Antibody Fv design against a bacterial STAS domain-containing protein

Target, a bacterial STAS domain-containing protein: MLRITPLSQTEEETVIRIEGQVTGADVVLVDQEIQARFEQTRRLILDLQGLKHIDREGLHMLKRWSANALVLRGSSPFVRTLLDNHGLSGGLEQVEG

Starting Fv: VH: EVQLVQSGAEVKKPGASVKVSCKASGYTDKYYAIYWVRQAPGQGLEWIGEIGIYYGAKNFNEKFKSRATLTVDTSTSTAYLELSSLRSEDTAVYYCARIFRENYWGQGTLVTVSS VL: DIQMTQSPSSLSASVGDRVTITCKASQNVRKQLAWFQQKPGKAPKGLIRSASTLYSGVPSRFSGSGSGTDFTLTISSLQPEDFATYYCQQMYSLPITFGQGTKVEIK

In silico complex, binder last:
């Protein structure tokens, strides 16, 4: 089950939390949310602390946005390994503190 | 206001490599990508790839992936495209751009590959 | 790869004419479509992003519409500076691909 929760929203920066699974049809929902948020903000941060699983199409979708102002934050060790294996480690912001 | 200034025209022989630079001046947001696009004489636009300025994340057109190298030097605000194993069909004007949420294009760099 | 096909390949028009250019994607690109203008010897210039959002500084005579596979760029009243080649571009799926271009000429 996918849940998308806005945590903060400014013209400069928006943070949304992605929880549960990003698989199948949910990949399209996350992609549409990212596109819509980039209409409103310069930098988009995805908080991945509650993300349990992401499939290959979800990883490909995140890769497509990765060169732009998309930042991935707070992934679990398992999800971090998936992100690293798909060339997304450079977009991971370490949580300071 | 961002301005993208590219290196000058190049003439190369088949099999050589070329490295095109793209220097950003003015205030530079570090969370956007530099896109590389080329245009052969009398032809349309072809995307080569893109590189994120801050994280160095890269996406390539598969056509170029084995021959193209994208890098950034954040200390000089300069992005680079290197294209190896040049062929005559690589003759084109090469552009760098920041185009997703922005509308900045370099002036273009003509690369001519001839025997 | 998603193929982008523009129509017409070229057109002739007079100052003041309403001009319509279409772009058809081989697959659904949602609204992740942009339009660019290019004059001879110059870099392309963005006109529209996300199918219908004008870039800053673009005159309001330009408008974009569509979603999915069928998109339209409209110039409501053609001006002398609008004679150029126009390209659509999709950013939904890698590789990013452009239409073949539409040349808008005087007359």
């Amino acid at each position: 089950m996918l849940r998308i929760t806005p945590l903060s929203q400014t013209e400069e920066e928006t943070v949304i939390r992605i929880e549960g699974q990003v698989t199948g049809a949910d990949v399209v929902l996350v992609d549409q949310e990212i596109q819509a948020r980039f209409e409103q903000t310069r930098r988009l941060i995805l908080d991945l602390q509650g993300l349990k699983h992401i499939d290959r199409e979800g990883l490909h979708m995140l890769k497509r946005w990765s060169a732009n102002a998309l930042v991935l934050r707070g992934s679990s060790p398992f999800v971090r390994t998936l992100l690293d294996n798909h060339g997304l480690s450079g977009g991971l912001e370490q949580v300071e503190g | 206001e961002v301005q993208l200034v590219q290196s000058g025209a190049e003439v190369k022989k088949p099999g050589a490599s070329v490295k095109v630079s793209c220097k950003a001046s003015g205030y530079t947001d570090k969370y956007y990508a530099i896109y590389w696009v080329r245009q052969a004489p009398g032809q349309g636009l072809e995307w080569i790839g893109e590189i994120g300025i801050y994280y160095g994340a890269k996406n390539f057109n598969e056509k170029f992936k084995s021959r193209a190298t994208l890098t950034v030097d954040t200390s000089t605000s300069t992005a680079y495209l290197e294209l190896s194993s040049l062929r005559s069909e690589d003759t084109a004007v090469y552009y760098c751009a920041r185009i997703f949420r922005e509308n900045y294009w370099g002036q273009g760099t003509l690369v001519t590959v001839s025997s | 790869d998603i193929q982008m096909t523009q129509s017409p390949s070229s057109l002739s028009a007079s100052v003041g004419d309403r001009v319509t250019i279409t772009c058809k994607a081989s697959q659904n690109v949602r609204k992740q479509l942009a339009w660019f203008q290019q004059k001879p010897g110059k870099a392309p210039k963005g006109l529209i992003r996300s199918a219908s959002t004008l870039y800053s500084g673009v005159p309001s005579r330009f408008s974009g519409s569509g979603s999915g596979t069928d998109f339209t760029l409209t110039i409501s009243s053609l001006q002398p500076e609008d004679f150029a080649t126009y390209y659509c571009q999709q950013m939904y799926s890698l590789p990013i691909t452009f239409g073949q271009g539409t040349k808008v000429e005087i007359k």

Binder residues are marked HC (heavy chain) or LC (light chain), and unmarked residues belong to the target. Numbering is sequential along each chain, with no antibody scheme applied.

The site spans three mostly helical stretches of the target. V28 to R43 supplies aromatic F38, acidic D31 and E39, and basic R42 and R43. K63 to V71 includes R64, W65, small S66 and A67, and polar N68. G87 to E93 completes the surface. All structures and binding effects here are computed, and none comes from an experiment.

Trial 1 makes the swap HC A57I in CDR-H2 of the starting design, the first baseline, and predicted binding is essentially unchanged. Isoleucine keeps alanine's contact with S66 and also reaches K63. However, HC Y31 loses A69 and HC A33 loses A67, which may cancel the gain. The swap is not kept.

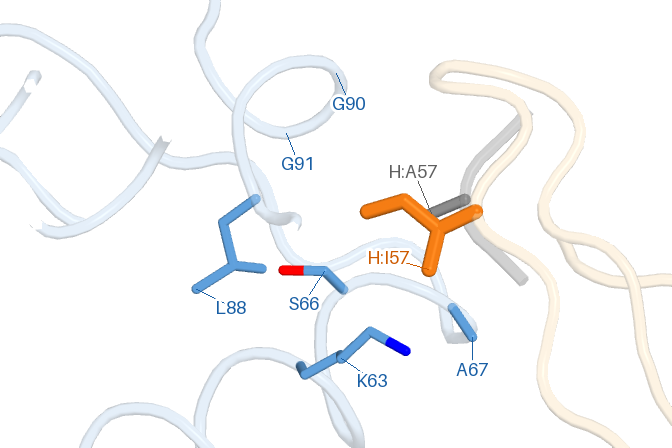
HC A57I near K63, S66 and A67, with the old side chain gray, the new one orange and target residues blue. Throughout, dashed lines are the polar contacts of just the one model drawn; a bond that most other predictions lack is treated as absent in the text.

Trial 2 pairs HC R101P with LC Y92K, and predicted affinity holds level. In CDR-H3, arginine rests against F38 and hydrogen bonds to the T41 backbone, whereas proline lies against R42. In CDR-L3, a backbone hydrogen bond to R64 fades to a marginal contact. The pose shifts and HC D29 trades its salt bridge with R42 for one with R43. The baseline stands.

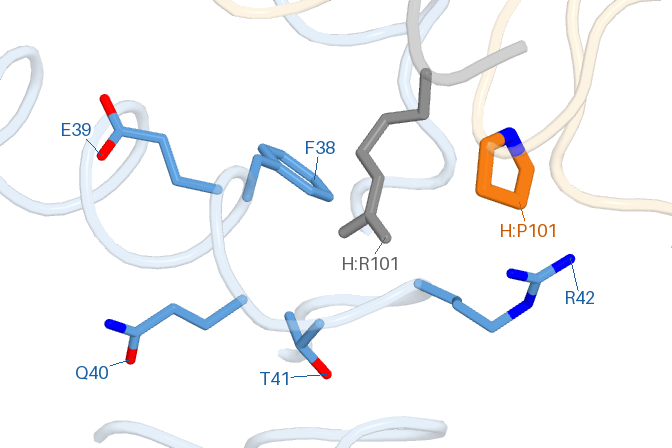
HC R101P with F38, T41 and R42.

Trial 3 introduces LC I96R in CDR-L3, and predicted binding is stronger. Isoleucine has no consistent target contact, while the longer arginine hydrogen bonds to the R64 backbone. A backbone carbonyl can accept this bond even on a positively charged residue, and the gain apparently outweighs the lost contact between LC L94 and R64. This design becomes the baseline.

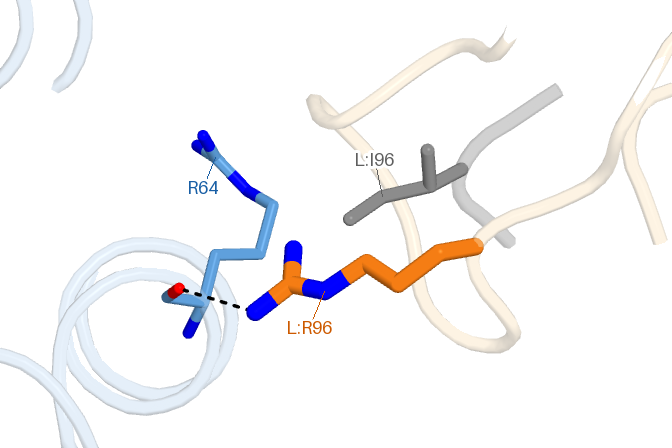
LC I96R beside R64.

Trial 4, HC Y55N in CDR-H2, is neither favored nor disfavored by the calculation. Tyrosine covers V71, G90 and G91 and hydrogen bonds to E93. Asparagine instead bonds to the S66 backbone, while neighboring HC Y54 takes over V71, which may compensate for the missing ring. The swap is dropped.

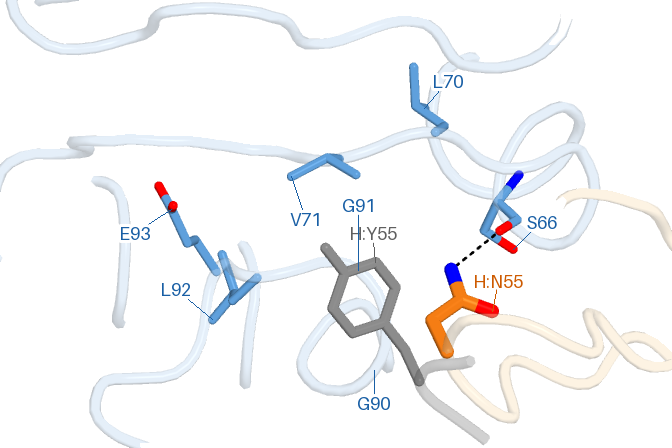
HC Y55N among S66, V71, G90, G91 and E93.

Trial 5 combines HC G52Y and LC S93F, and predicted affinity falls sharply. The original glycine in CDR-H2 and serine in CDR-L3 only graze A67 and R64, respectively. With two aromatic rings in their place, the Fv cannot be positioned reliably on the target. Crowding is plausible, but this trial cannot say at which position. Neither swap is kept.

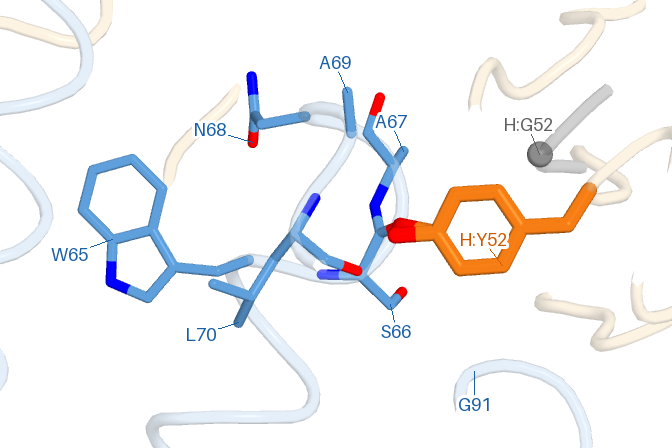
HC G52Y with the target segment W65 to L70.

Trial 6 tests HC F100R in CDR-H3, and predicted binding is weaker. Phenylalanine nestles against F38, W65 and N68. Arginine hydrogen bonds to N68 but leaves both aromatic residues, the pose moves, and the salt bridge from LC R49 to E39 is lost. A polar bond seems a poor substitute for ring packing here, and the baseline retains phenylalanine.

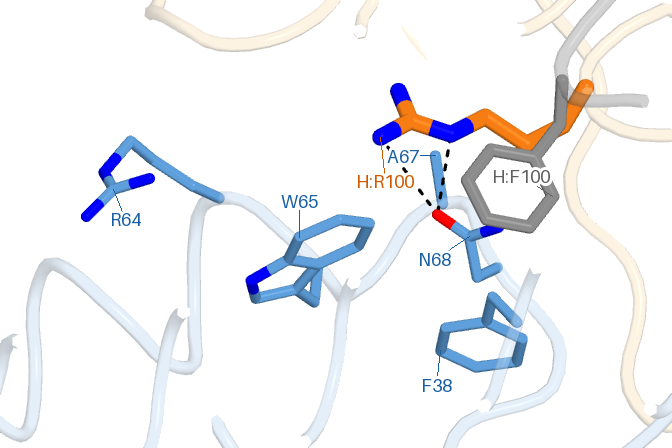
HC F100R with F38, W65 and N68.

Trial 7, HC D29R with LC S50R, is strongly disfavored by the calculation. In the baseline, the CDR-H1 aspartate lightly contacts R42, and the CDR-L2 serine skims Q35 and E39. The variant has no dependable binding geometry. Repulsion from R42 or excess bulk near Q35 could be responsible, but there are no new contacts to judge by. Both swaps are discarded.

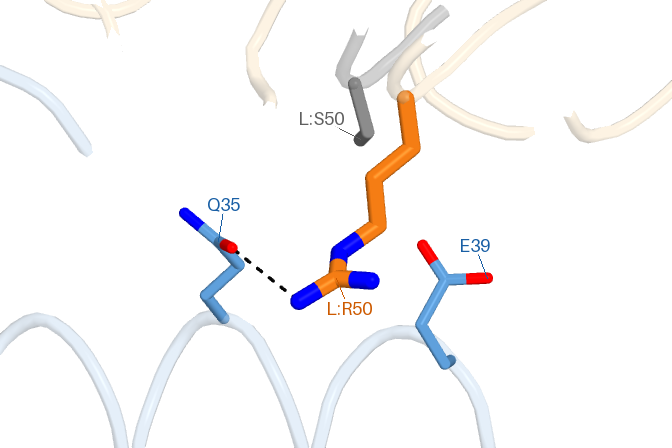
LC S50R near Q35 and E39.

Trial 8 makes HC R101L and LC R96Q, and predicted affinity falls. Leucine preserves the contact that HC R101 has with R42 in this baseline and adds F38. The shorter glutamine loses the hydrogen bond to the R64 backbone. That loss is a likely cause given trial 3, although the swaps are not separated. The baseline is unchanged.

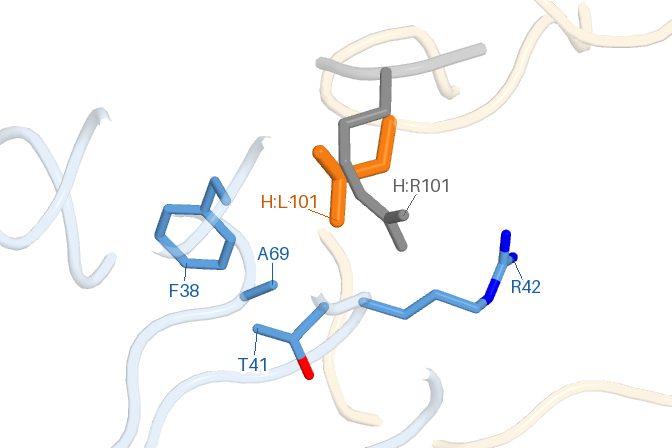
HC R101L with F38, T41 and R42.

Trial 9 makes HC Y35F in CDR-H1, giving weaker predicted binding. Tyrosine hydrogen bonds to N68, whereas phenylalanine makes no lasting target contact. The backbone bond between HC Y31 and A69 also disappears. Since the two side chains differ only by a hydroxyl, its bond to N68 appears to matter. Tyrosine stays.

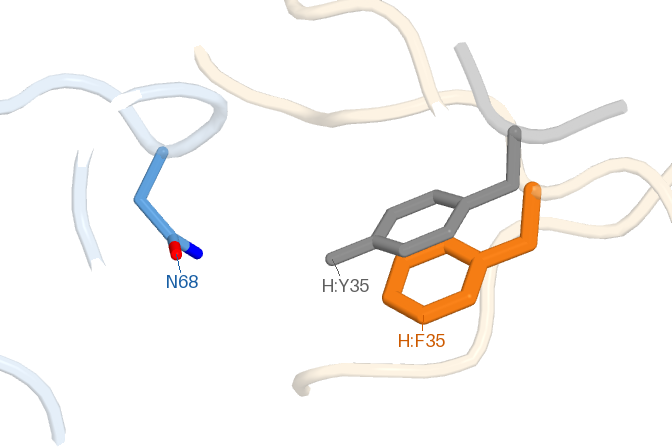
HC Y35F beside N68.

Trial 10 joins HC G52R to HC F100L, and predicted binding is much weaker. Arginine reaches the L70 backbone with a hydrogen bond that glycine lacks. Leucine touches A67 and N68 but gives up F38 and W65. HC Y55 also loses V71, and LC R49 its salt bridge to E39. Either swap could drive this disruption, and neither is kept.

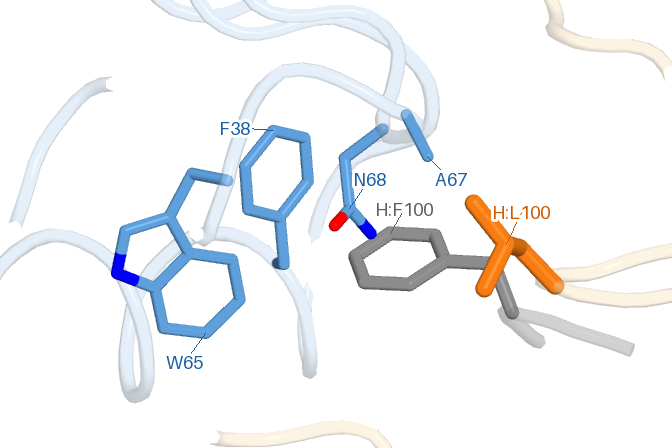
HC F100L with F38, W65, A67 and N68.

With HC F100L and HC R101L in trial 11, predicted affinity falls steeply. HC L100 retains only N68 of phenylalanine's partners. HC L101 contacts F38 and R42, but neither leucine reaches W65. Together with trials 6 and 10, this suggests that the F38 and W65 patch prefers an aromatic ring at HC 100. The baseline stands.

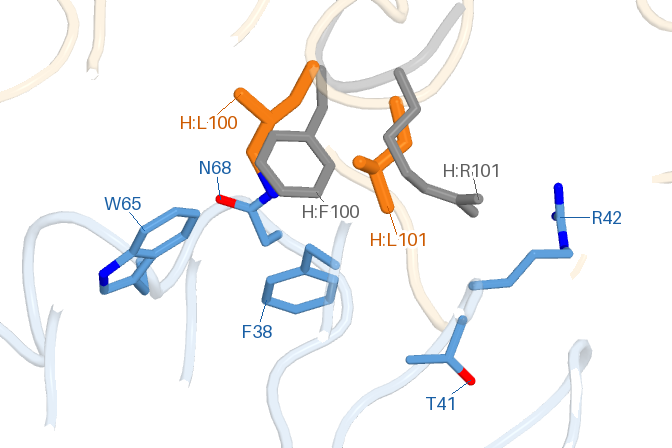
HC F100L and HC R101L with F38, R42, W65 and N68.

Trial 12 combines HC A57I with LC R30Y, and predicted affinity rises. Isoleucine extends the S66 contact to K63 and A67. In CDR-L1, arginine only brushes V28, while tyrosine lays its broad ring against V28 and Q32. Nearby, LC K31 gains a backbone hydrogen bond to Q35, and LC Q32 bonds to D31. HC A57I alone made little difference on an earlier baseline, which hints at a role for the tyrosine without isolating it. Both swaps enter the baseline.

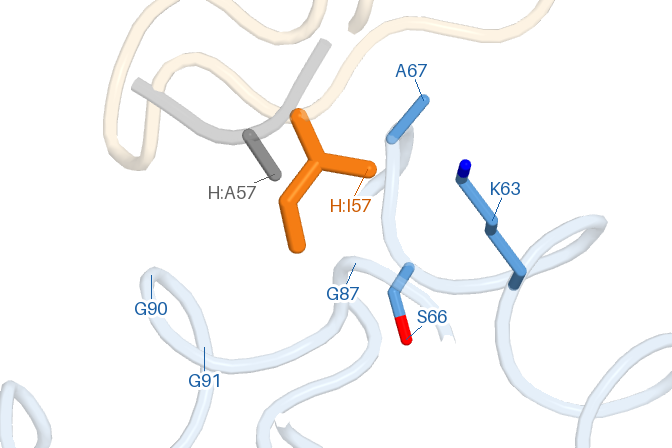
HC A57I with K63, S66, A67 and G87.

Trial 13 makes HC G52D and HC Y54F, a pair that the calculation heavily disfavors. Aspartate replaces glycine's faint contact with A67 with equally faint ones to S66 and A69, and neither ring at HC 54 steadily engages the target. Backbone hydrogen bonds from HC Y31 to A69 and HC A33 to N68 are lost, perhaps because a charged side chain disturbs this close approach. The pair is dropped.

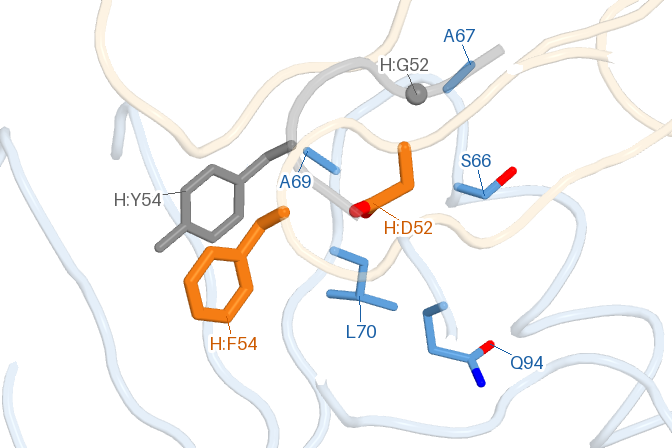
HC G52D and HC Y54F near S66, A67 and A69.

Trial 14 tests HC K58E in CDR-H2, and predicted binding is stronger. Both lysine and glutamate make only marginal contact with K63, so the contacts do not explain the gain. Replacing a positive charge with a negative one near that target lysine may improve longer-range electrostatics. The swap joins the baseline.

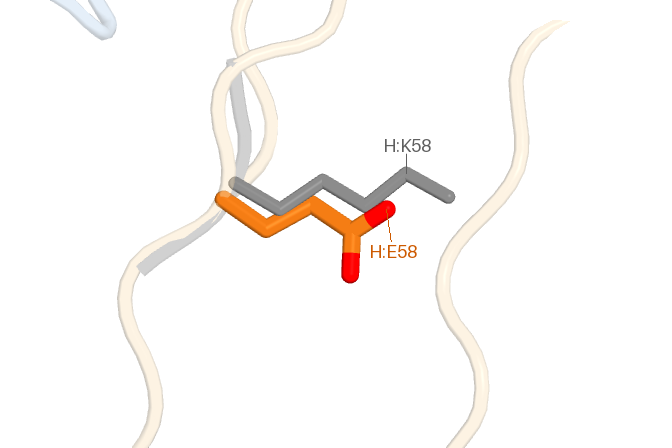
HC K58E, with no target residue near enough to be drawn.

Trial 15, LC M91S in CDR-L3, leaves predicted affinity about where it was. Methionine has no stable target contact, serine just reaches R64, and HC E50 slips off A67. The position seems to contribute little directly, and the baseline keeps methionine.

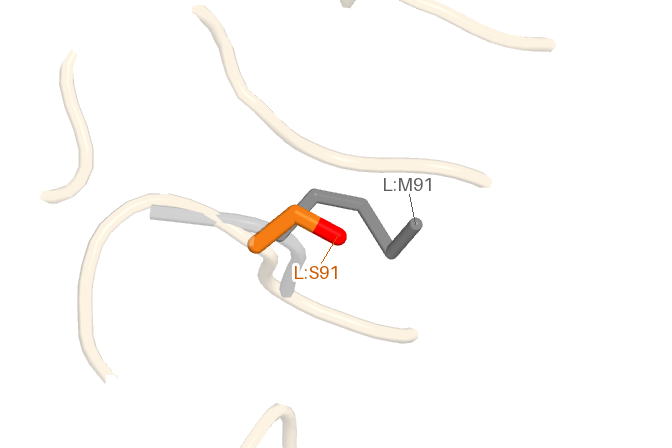
LC M91S, with no target residue within drawing distance.

Trial 16 makes HC G52Y alone, and predicted binding is far weaker. Glycine lies at the edge of A67, and with tyrosine there the complex again has no reliable arrangement. This swap is therefore probably enough to account for trial 5. Tyrosine, arginine and aspartate all appear in strongly disfavored designs despite their different chemistry, which suggests a lack of room. Glycine stays.

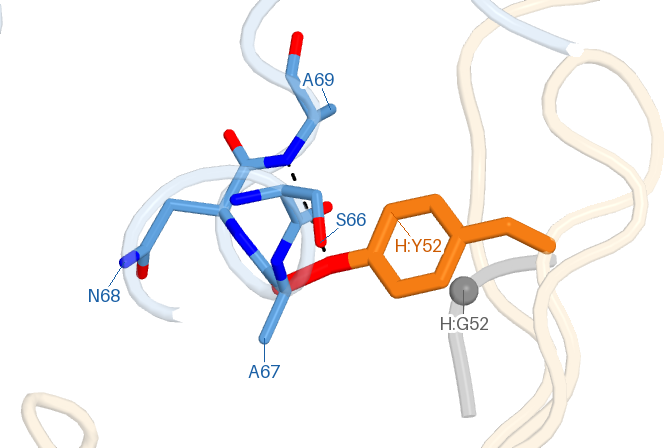
HC G52Y with S66, A67, N68 and A69.

Trial 17 pairs HC I57L with LC L94W, and predicted affinity falls by a wide margin. Leucine at HC 57 keeps K63 and S66 but exchanges A67 for G87. Tryptophan in CDR-L3 widens the R64 contact to K63 and A67. The pose shifts, pulling HC Y32 from the R42 backbone and A69, and HC A33 from A67. Added bulk or altered branching may unseat CDR-H1. Neither swap is kept.

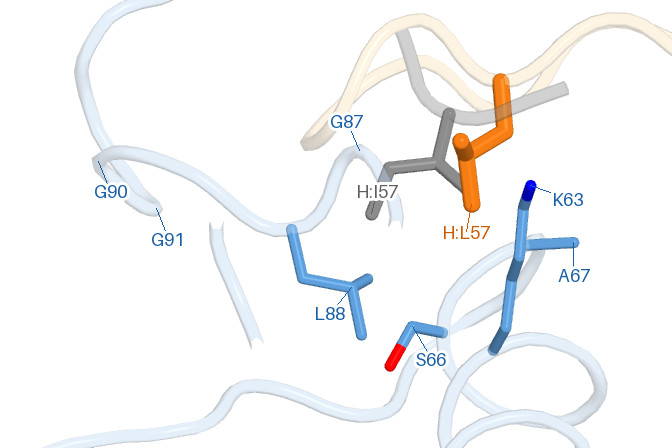
HC I57L with K63, S66, A67 and G87.

Trial 18 makes HC Y31S and HC A33N in CDR-H1, and the calculation strongly disfavors them. Serine loses tyrosine's packing against R43 and A69, along with the backbone bond to A69. Asparagine still contacts A67 and hydrogen bonds to N68, but HC I57 loses K63 and A67, and LC Y30 loses Q32. Removing a ring and enlarging a small residue may both loosen the fit. The baseline stands.

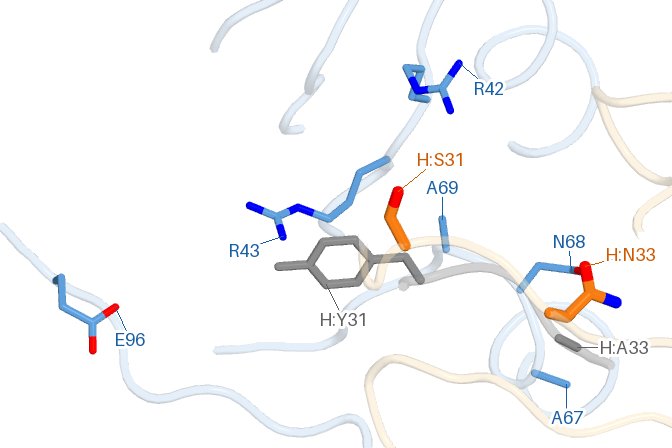
HC Y31S and HC A33N with R43, A67, N68 and A69.

The best design is the baseline from trial 14, carrying HC A57I, HC K58E, LC R30Y and LC I96R. Its predicted binding is much stronger than that of the start, and its interface is modelled with confidence.

Final Fv: VH: EVQLVQSGAEVKKPGASVKVSCKASGYTDKYYAIYWVRQAPGQGLEWIGEIGIYYGIENFNEKFKSRATLTVDTSTSTAYLELSSLRSEDTAVYYCARIFRENYWGQGTLVTVSS VL: DIQMTQSPSSLSASVGDRVTITCKASQNVYKQLAWFQQKPGKAPKGLIRSASTLYSGVPSRFSGSGSGTDFTLTISSLQPEDFATYYCQQMYSLPRTFGQGTKVEIK

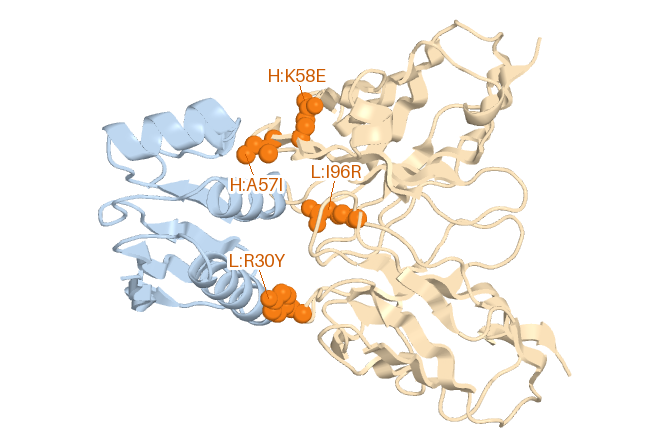
The whole final complex, with the target pale blue, the binder pale orange and side chains that differ from the start as orange spheres.

Against this target, the predictions favor a close fit around K63 to A69. They prefer an aromatic ring at HC 100 against F38 and W65, a tyrosine hydroxyl at HC 35 for N68, and a long hydrogen bond donor, arginine, at LC 96 for the R64 backbone. Glycine is preferred at HC 52, and HC Y31 and HC A33, tested only together, are best left to make their backbone bonds to A69 and N68.

Around that core, the predictions favor tyrosine at LC 30 over V28 and Q32 together with isoleucine at HC 57, and glutamate over lysine at HC 58 near K63. HC 55, HC 101, LC 91 and LC 92 each tolerate at least one alternative. The changes to avoid are adding a side chain at HC 52, removing the HC 100 ring or the HC 35 hydroxyl, placing arginines at both HC 29 and LC 50, and gaining local contacts at the cost of pulling CDR-H1 away from A67 to A69.